The target is a tail assembly chaperone, with the sequence: MREEVYELEDPVEVSGNKVSIVRLKRPDFDLICELGLPADCSSQQEQLKLLREYVIRLSGLPKETVGRFGVADSMELVSKVGSFFTRSDSATRKRP

The starting binder is a nanobody, numbered sequentially along its chain: QLQLVESGGGLVQPGGSLRLSCEASGFTVSSSDMYWYRQAPGKQRELVAFILSGGLAMYADSVKGRFTISRDNAKNTVYLQMNSLRPEDTAIYYCVTRREESGELVDYWGKGTPVTVSS

Every structure and effect described here comes from a computed prediction of the interface, not from a measurement.

Q: Binder Y59, in CDR2, only grazes target V71 and M75. What does the replacement Y59K do?

A: Predicted affinity falls, so the starting design remains the incumbent, the best so far. K59 keeps only a faint contact with target M75. A charge may be unwelcome beside this nonpolar patch, but such marginal contacts do not settle the cause.

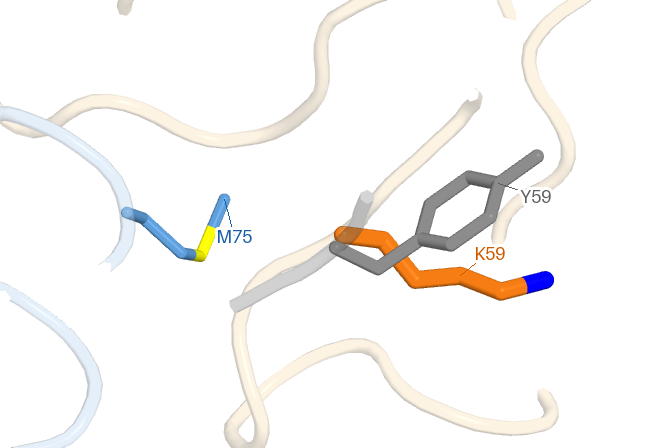
Y59K beside target M75, with the old side chain in gray, the new one in orange and the target in blue. The close-ups each come from a single predicted structure, whose polar contacts are dashed; the discussion ignores those that don't recur across predictions.

Q: In CDR3, binder R98 hydrogen-bonds to target S79, rests against S83 and lies near the like-charged K80, while binder G103 makes a backbone hydrogen bond to target R26. How does R98D/G103I fare?

A: It ranks far lower and is dropped. The mutant cannot be placed reliably on the target. Aspartate might be repelled by nearby target E76, or isoleucine might distort a loop that needs glycine's flexibility, but the two effects cannot be separated.

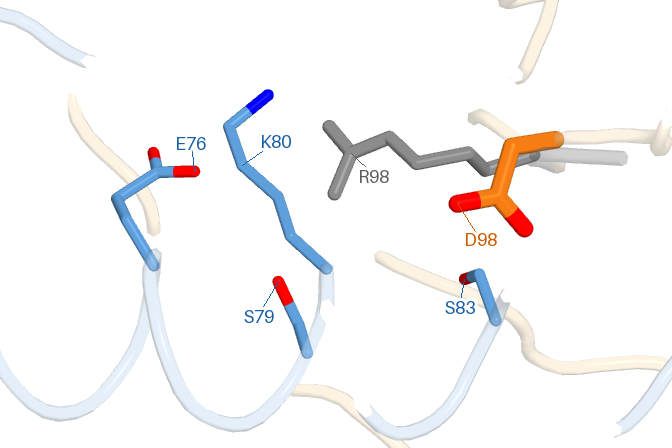
R98D, laid onto the incumbent's pose, near target E76, S79, K80 and S83.

Q: Binder L56, in CDR2, nestles against target Q44, Q47 and L48 and has a backbone hydrogen bond to Q47. What follows from L56Q?

A: The replacement is predicted to weaken binding greatly, and the incumbent stays. No dependable pose emerges. This helical surface probably favors leucine's particular shape and nonpolar tip, which the longer, polar glutamine cannot reproduce.

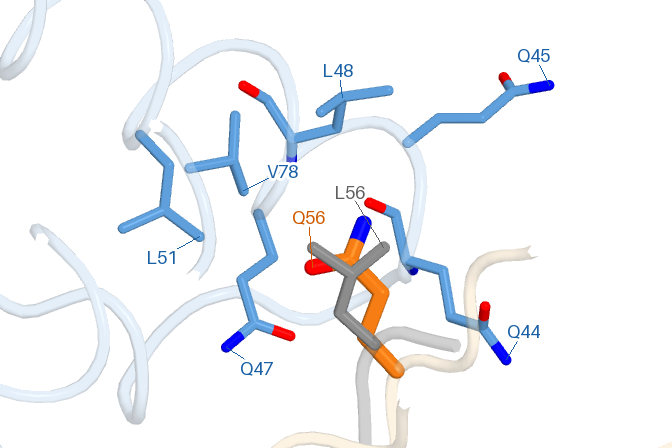
L56Q, overlaid on the incumbent's pose, with target Q44, Q47 and L48.

Q: Binder D33, in CDR1, hydrogen-bonds to target S83 and leans on T86. Binder R99, in CDR3, brushes target S88 and D89. Where does D33Q/R99E rank?

A: It ranks about level with the incumbent and is not kept. Q33 still meets target T86 but loses the bond to S83, and E99 skims T86, S88 and R93. Neither original charge seems essential, unless the effects cancel.

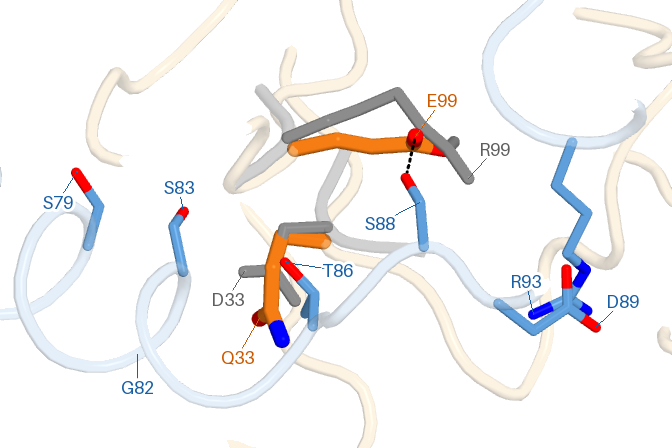
D33Q/R99E with target S83, T86, S88, D89 and R93.

Q: What happens with R98K, at the binder arginine that contacts target S79 and S83?

A: Predicted affinity hardly moves, so R98 stays. K98 keeps the hydrogen bond to target S79 and adds a salt bridge to E76 and a backbone bond to T86. Elsewhere, binder F50 and L105 gain contacts while D33 loses its bond to target S83. Another long, positive side chain appears to serve equally well.

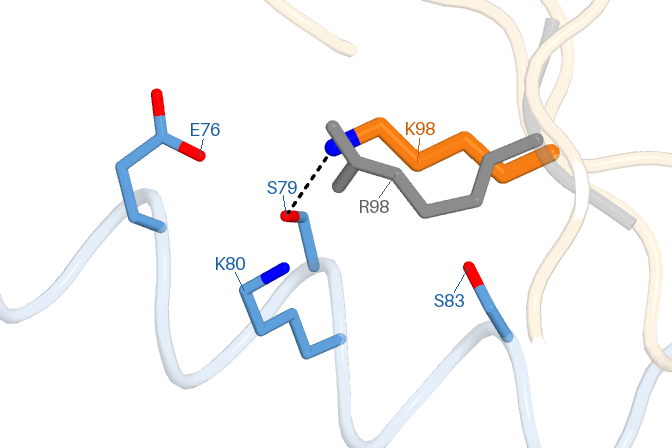
R98K among target E76, S79, K80 and S83.

Q: In CDR1, binder D33 and Y35 both hydrogen-bond to target S83, and they lie against T86 and S79 respectively. What is the effect of D33L/Y35L?

A: Predicted affinity rises, and this mutant becomes the incumbent. L33 sits against target S79 and S83, while L35 scarcely reaches S79. Binder F50 now meets target V78, binder L52 meets G82, and binder R98 forms a salt bridge with E76. Removing the bulky tyrosine may let the target helix settle closer, though neither replacement can be credited alone.

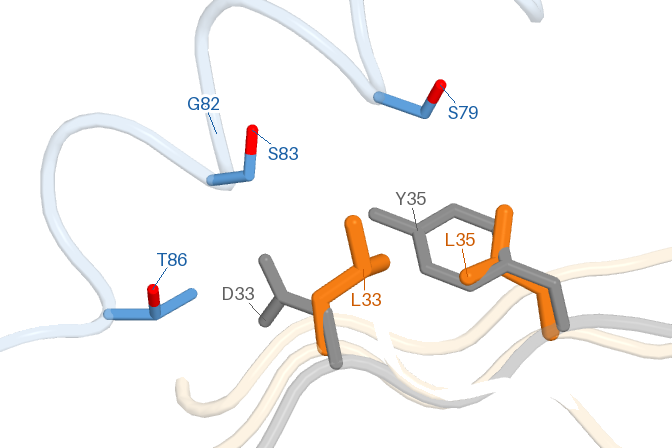
D33L/Y35L facing target S79, G82, S83 and T86.

Q: Binder L56 still lies against target Q44, Q47 and L48. How does L56N compare with the new incumbent?

A: It is a poorer predicted binder and is set aside. N56 touches target Q44 and hydrogen-bonds to Q47 but no longer reaches L48, and binder G55 loses its backbone bond to Q44. The polar contact apparently cannot make up for leucine's fit.

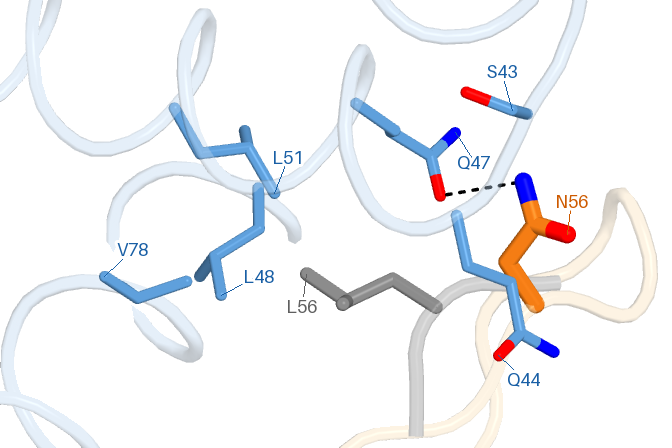
L56N beside target Q44, Q47 and L48.

Q: Binder L33 rests on target S79 and S83. What does L33R do?

A: The mutant ranks lower, so L33 is retained. R33 lies against target S83 and T86. In CDR2, binder L52 loses contact with target G82, and binder L56 and A57 lose backbone bonds to target Q47 and Q44. The large arginine may nudge that neighboring loop out of place.

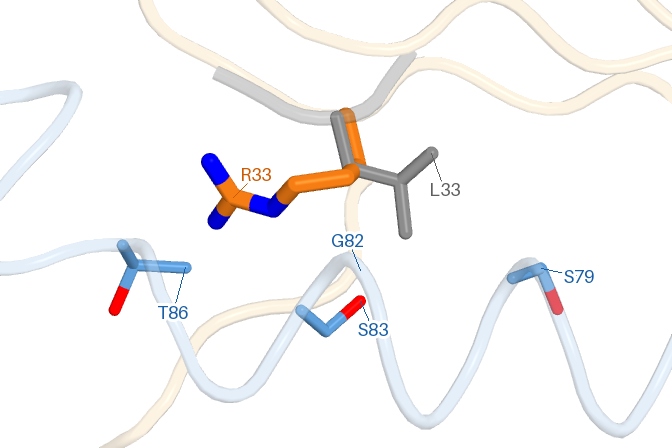
L33R with target S79, G82, S83 and T86.

Q: L56I puts an isomer in place of the binder leucine that contacts target Q44, Q47 and L48. What is the result?

A: Predicted affinity falls sharply, and leucine stays. I56 touches the same target residues, though without the backbone bond to Q47, so the contacts hardly explain the size of the drop. Branching next to the backbone may fit poorly here, and nonpolar character alone seems insufficient.

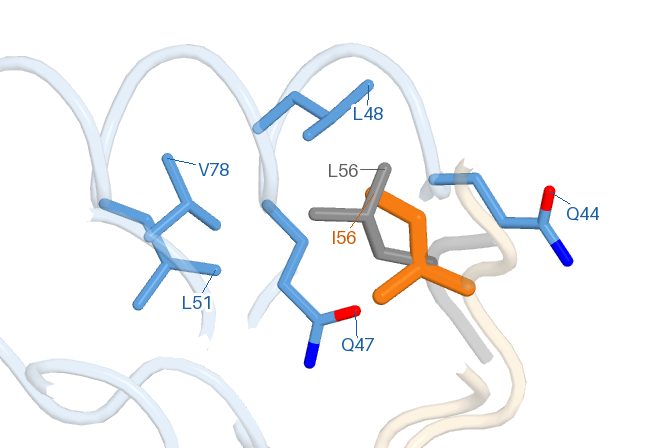
L56I against target Q44, Q47 and L48.

Q: Binder G54, in CDR2, makes only glancing contact with target A39 and Q47. How does G54F fare?

A: It is predicted to strengthen binding and joins D33L/Y35L in the incumbent. The ring settles against target P38, A39, Q47 and L51, a largely nonpolar patch that glycine leaves uncovered. Burying it probably outweighs the loss of backbone bonds from binder L56 and A57, and of the contact between binder L33 and target S83.

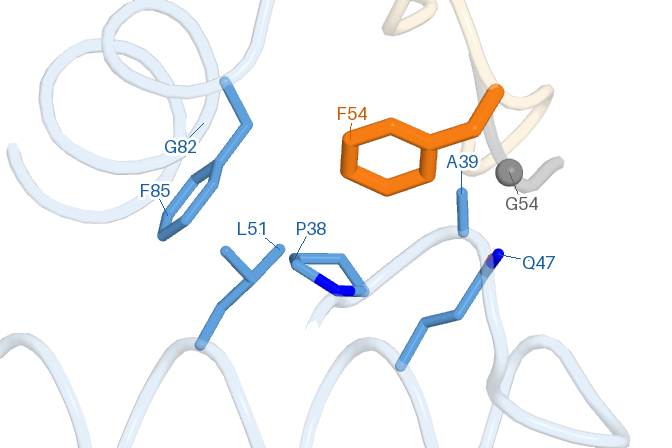
G54F with target P38, A39, Q47 and L51.

Q: Binder L33 now leans only on target S79. What comes of L33D, a return to the starting residue?

A: The mutant ranks higher and becomes the incumbent, carrying Y35L/G54F. D33 hydrogen-bonds to target S83 and T86. Binder S53, F54 and A57 gain contacts with target T86, G82 and Q44 respectively, although binder F50 loses V78 and binder R98 loses its salt bridge. A polar group likely suits the two target hydroxyls better than leucine does. This hints that Y35L drove the earlier paired gain, though the background has since changed.

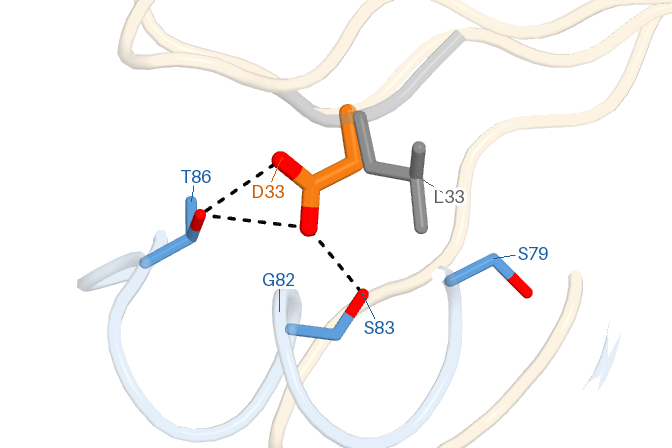
L33D near target S79, S83 and T86.

Q: Binder T28, in CDR1, grazes target D89, and binder E104, in CDR3, forms a salt bridge with target R2. Where does T28R/E104Q rank?

A: It roughly ties with the incumbent, which stays. R28 finds no lasting partner, and Q104 only brushes target E4 and R26. The lost salt bridge may be worth little, as is common for charge pairs exposed to water.

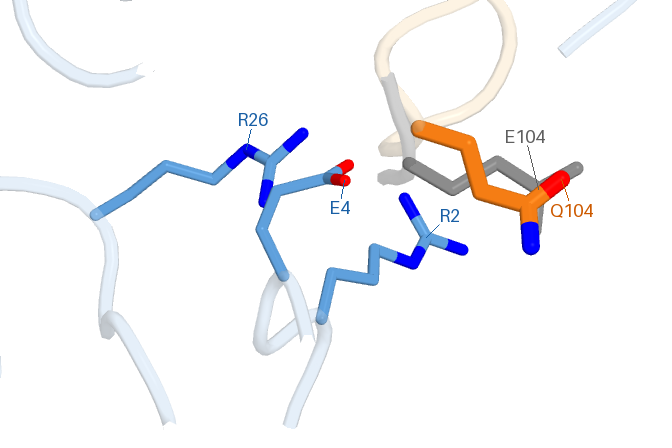
E104Q with target R2, E4 and R26.

Q: What does E104N do on its own to a binder whose E104 pairs with target R2?

A: Predicted binding is essentially unchanged, and the mutant is not adopted. N104 makes only faint contact with target R2, E4 and R26. With no second replacement involved, this is clearer evidence that the salt bridge is dispensable.

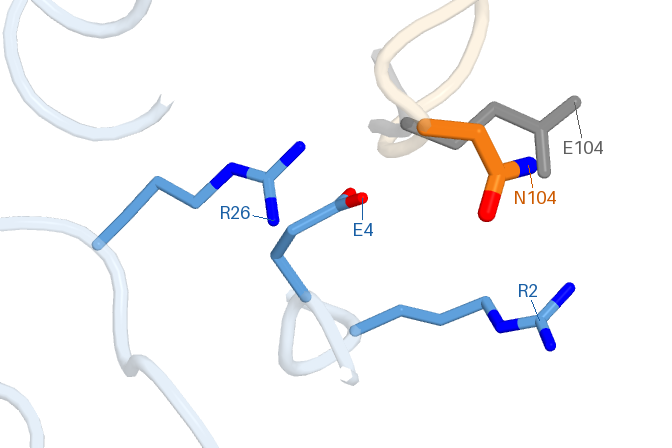
E104N beside target R2, E4 and R26.

Q: In CDR3, binder E100 has a salt bridge to target R26 and a backbone bond to S88, while binder L105 lies against target E4, K80, S83 and F84. What is the effect of E100Y/L105H?

A: The ranking barely shifts, and the incumbent holds. Y100 rests on target R26 and F84. H105 keeps much of leucine's packing and hydrogen-bonds to target E4, S83 and the backbone of K80. Gains may simply offset losses, which include the R26 salt bridge and binder D33's hold on target S83.

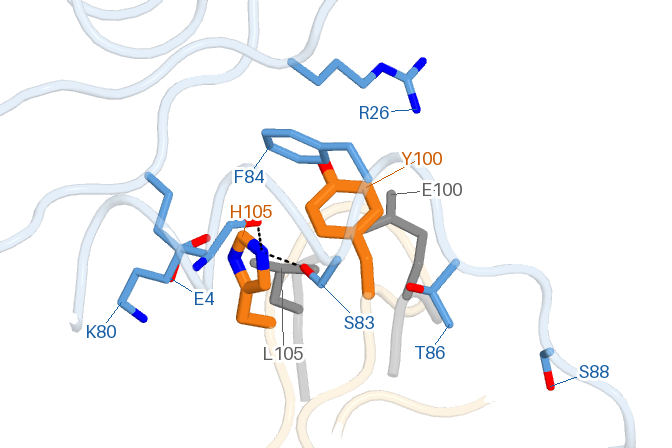
E100Y/L105H among target E4, R26, K80, S83 and F84.

Q: E104S puts a small hydroxyl side chain where the binder's glutamate meets target R2. How does it compare?

A: It is an about equal predicted binder, so E104 remains. S104 skims target R2, E4 and R26. This position seems indifferent to the length and charge of the polar residues tried.

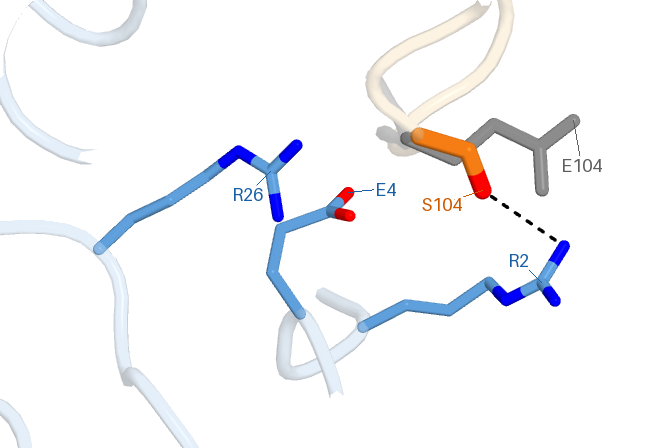
E104S near target R2, E4 and R26.

Q: Binder F54 contacts target P38, A39, Q47, L51 and G82. What happens with F54Y?

A: Predicted affinity holds steady, and F54 is kept. Y54 stays against target P38, A39 and G82, trades packing with Q47 and L51 for F85, and hydrogen-bonds to the backbone of G82. The shared aromatic ring is probably what matters.

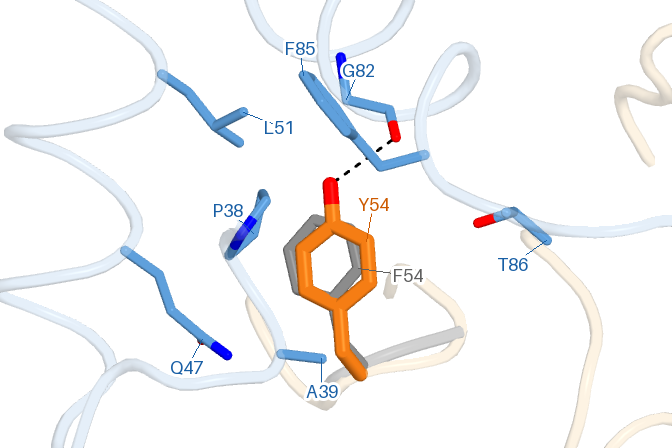
F54Y with target P38, A39, Q47, L51, G82 and F85.

Q: Binder T28 lightly touches target D89, and binder D33 hydrogen-bonds to target S83 and T86. How does T28N/D33Q fare?

A: It ranks alongside the incumbent without displacing it. N28 makes a backbone bond to target D89, and Q33 hydrogen-bonds to S79 and S83. Binder F50, R98 and E100 gain contacts while F54 and L56 lose some. Glutamine seems able to fill aspartate's polar role.

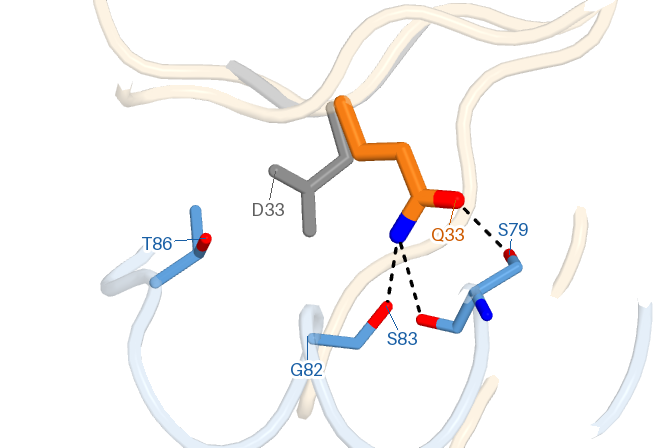
D33Q facing target S79, G82, S83 and T86.

Q: Binder L56 sits against target Q44, Q47 and L48, and binder R98 contacts target S79 and S83. What follows from L56H/R98D?

A: This is a much poorer predicted binder and is discarded. Its pose is too uncertain to read contacts from. Every other replacement of L56 ranks lower, and R98D features in another steep fall, so either or both could be responsible.

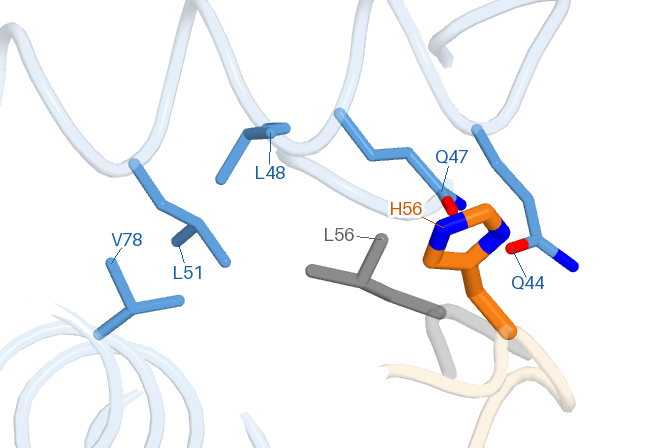
L56H, placed on the incumbent's pose, with target Q44, Q47 and L48.

Q: In CDR1, binder T28 grazes target D89, and binder S31 brushes target T86, R87 and D89. What does T28S/S31T do?

A: Predicted affinity stays about the same, and neither replacement is kept. S28 has no stable contact, and T31 only skims target T86 and R87. These conservative changes probably lie too far out on the rim to matter.

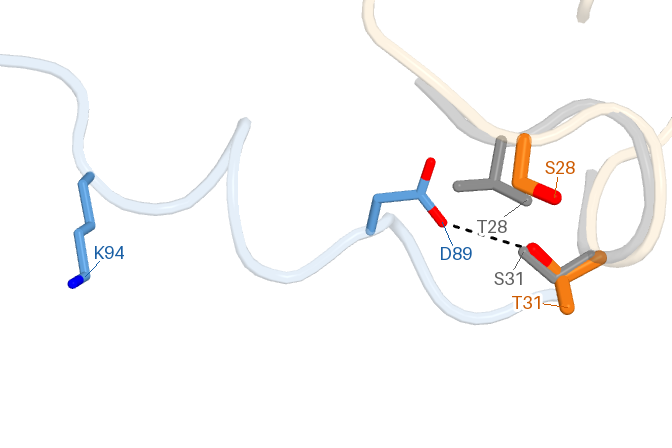
T28S/S31T near target D89 and K94.

The best design overall carries Y35L/G54F and ranks far higher than the start in predicted binding. Its sequence is: QLQLVESGGGLVQPGGSLRLSCEASGFTVSSSDMLWYRQAPGKQRELVAFILSFGLAMYADSVKGRFTISRDNAKNTVYLQMNSLRPEDTAIYYCVTRREESGELVDYWGKGTPVTVSS

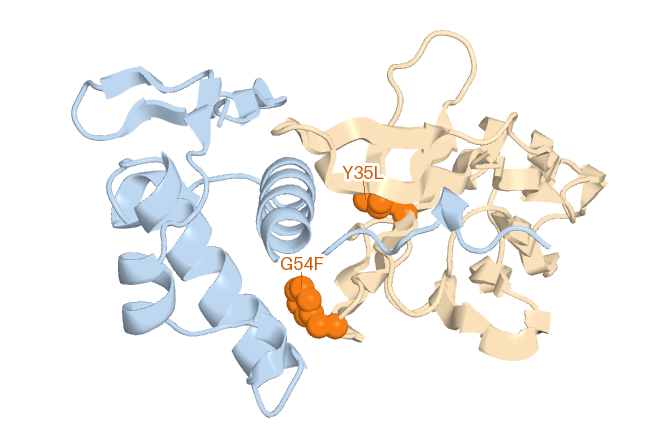
The final complex, with the target in pale blue, the binder in pale orange and the side chains of Y35L/G54F as orange spheres.

Against this target, the predictions favor a binder whose CDR2 fits closely over the helical surface. They prefer an aromatic ring at binder position 54, phenylalanine or tyrosine, to cover the patch around target P38 and A39. At position 56 they prefer leucine specifically, set against target Q44, Q47 and L48. Binder L47, F50 and M58 cover target M75, and binder Y37 hydrogen-bonds to target E76, although these positions are untested.

Along target S79 to T86, the favored combination is leucine at binder position 35, a hydrogen-bonding aspartate or glutamine at 33, and a positive arginine or lysine at 98. Binder positions 28, 31, 99, 100, 104 and 105 tolerate the replacements tried, and an added hydrogen bond or salt bridge does not reliably raise predicted affinity.

The predictions argue against replacing binder L56, even with isoleucine, and against arginine at 33 or lysine at 59. Aspartate at 98 and isoleucine at 103 are also suspect, though each is seen only alongside another replacement.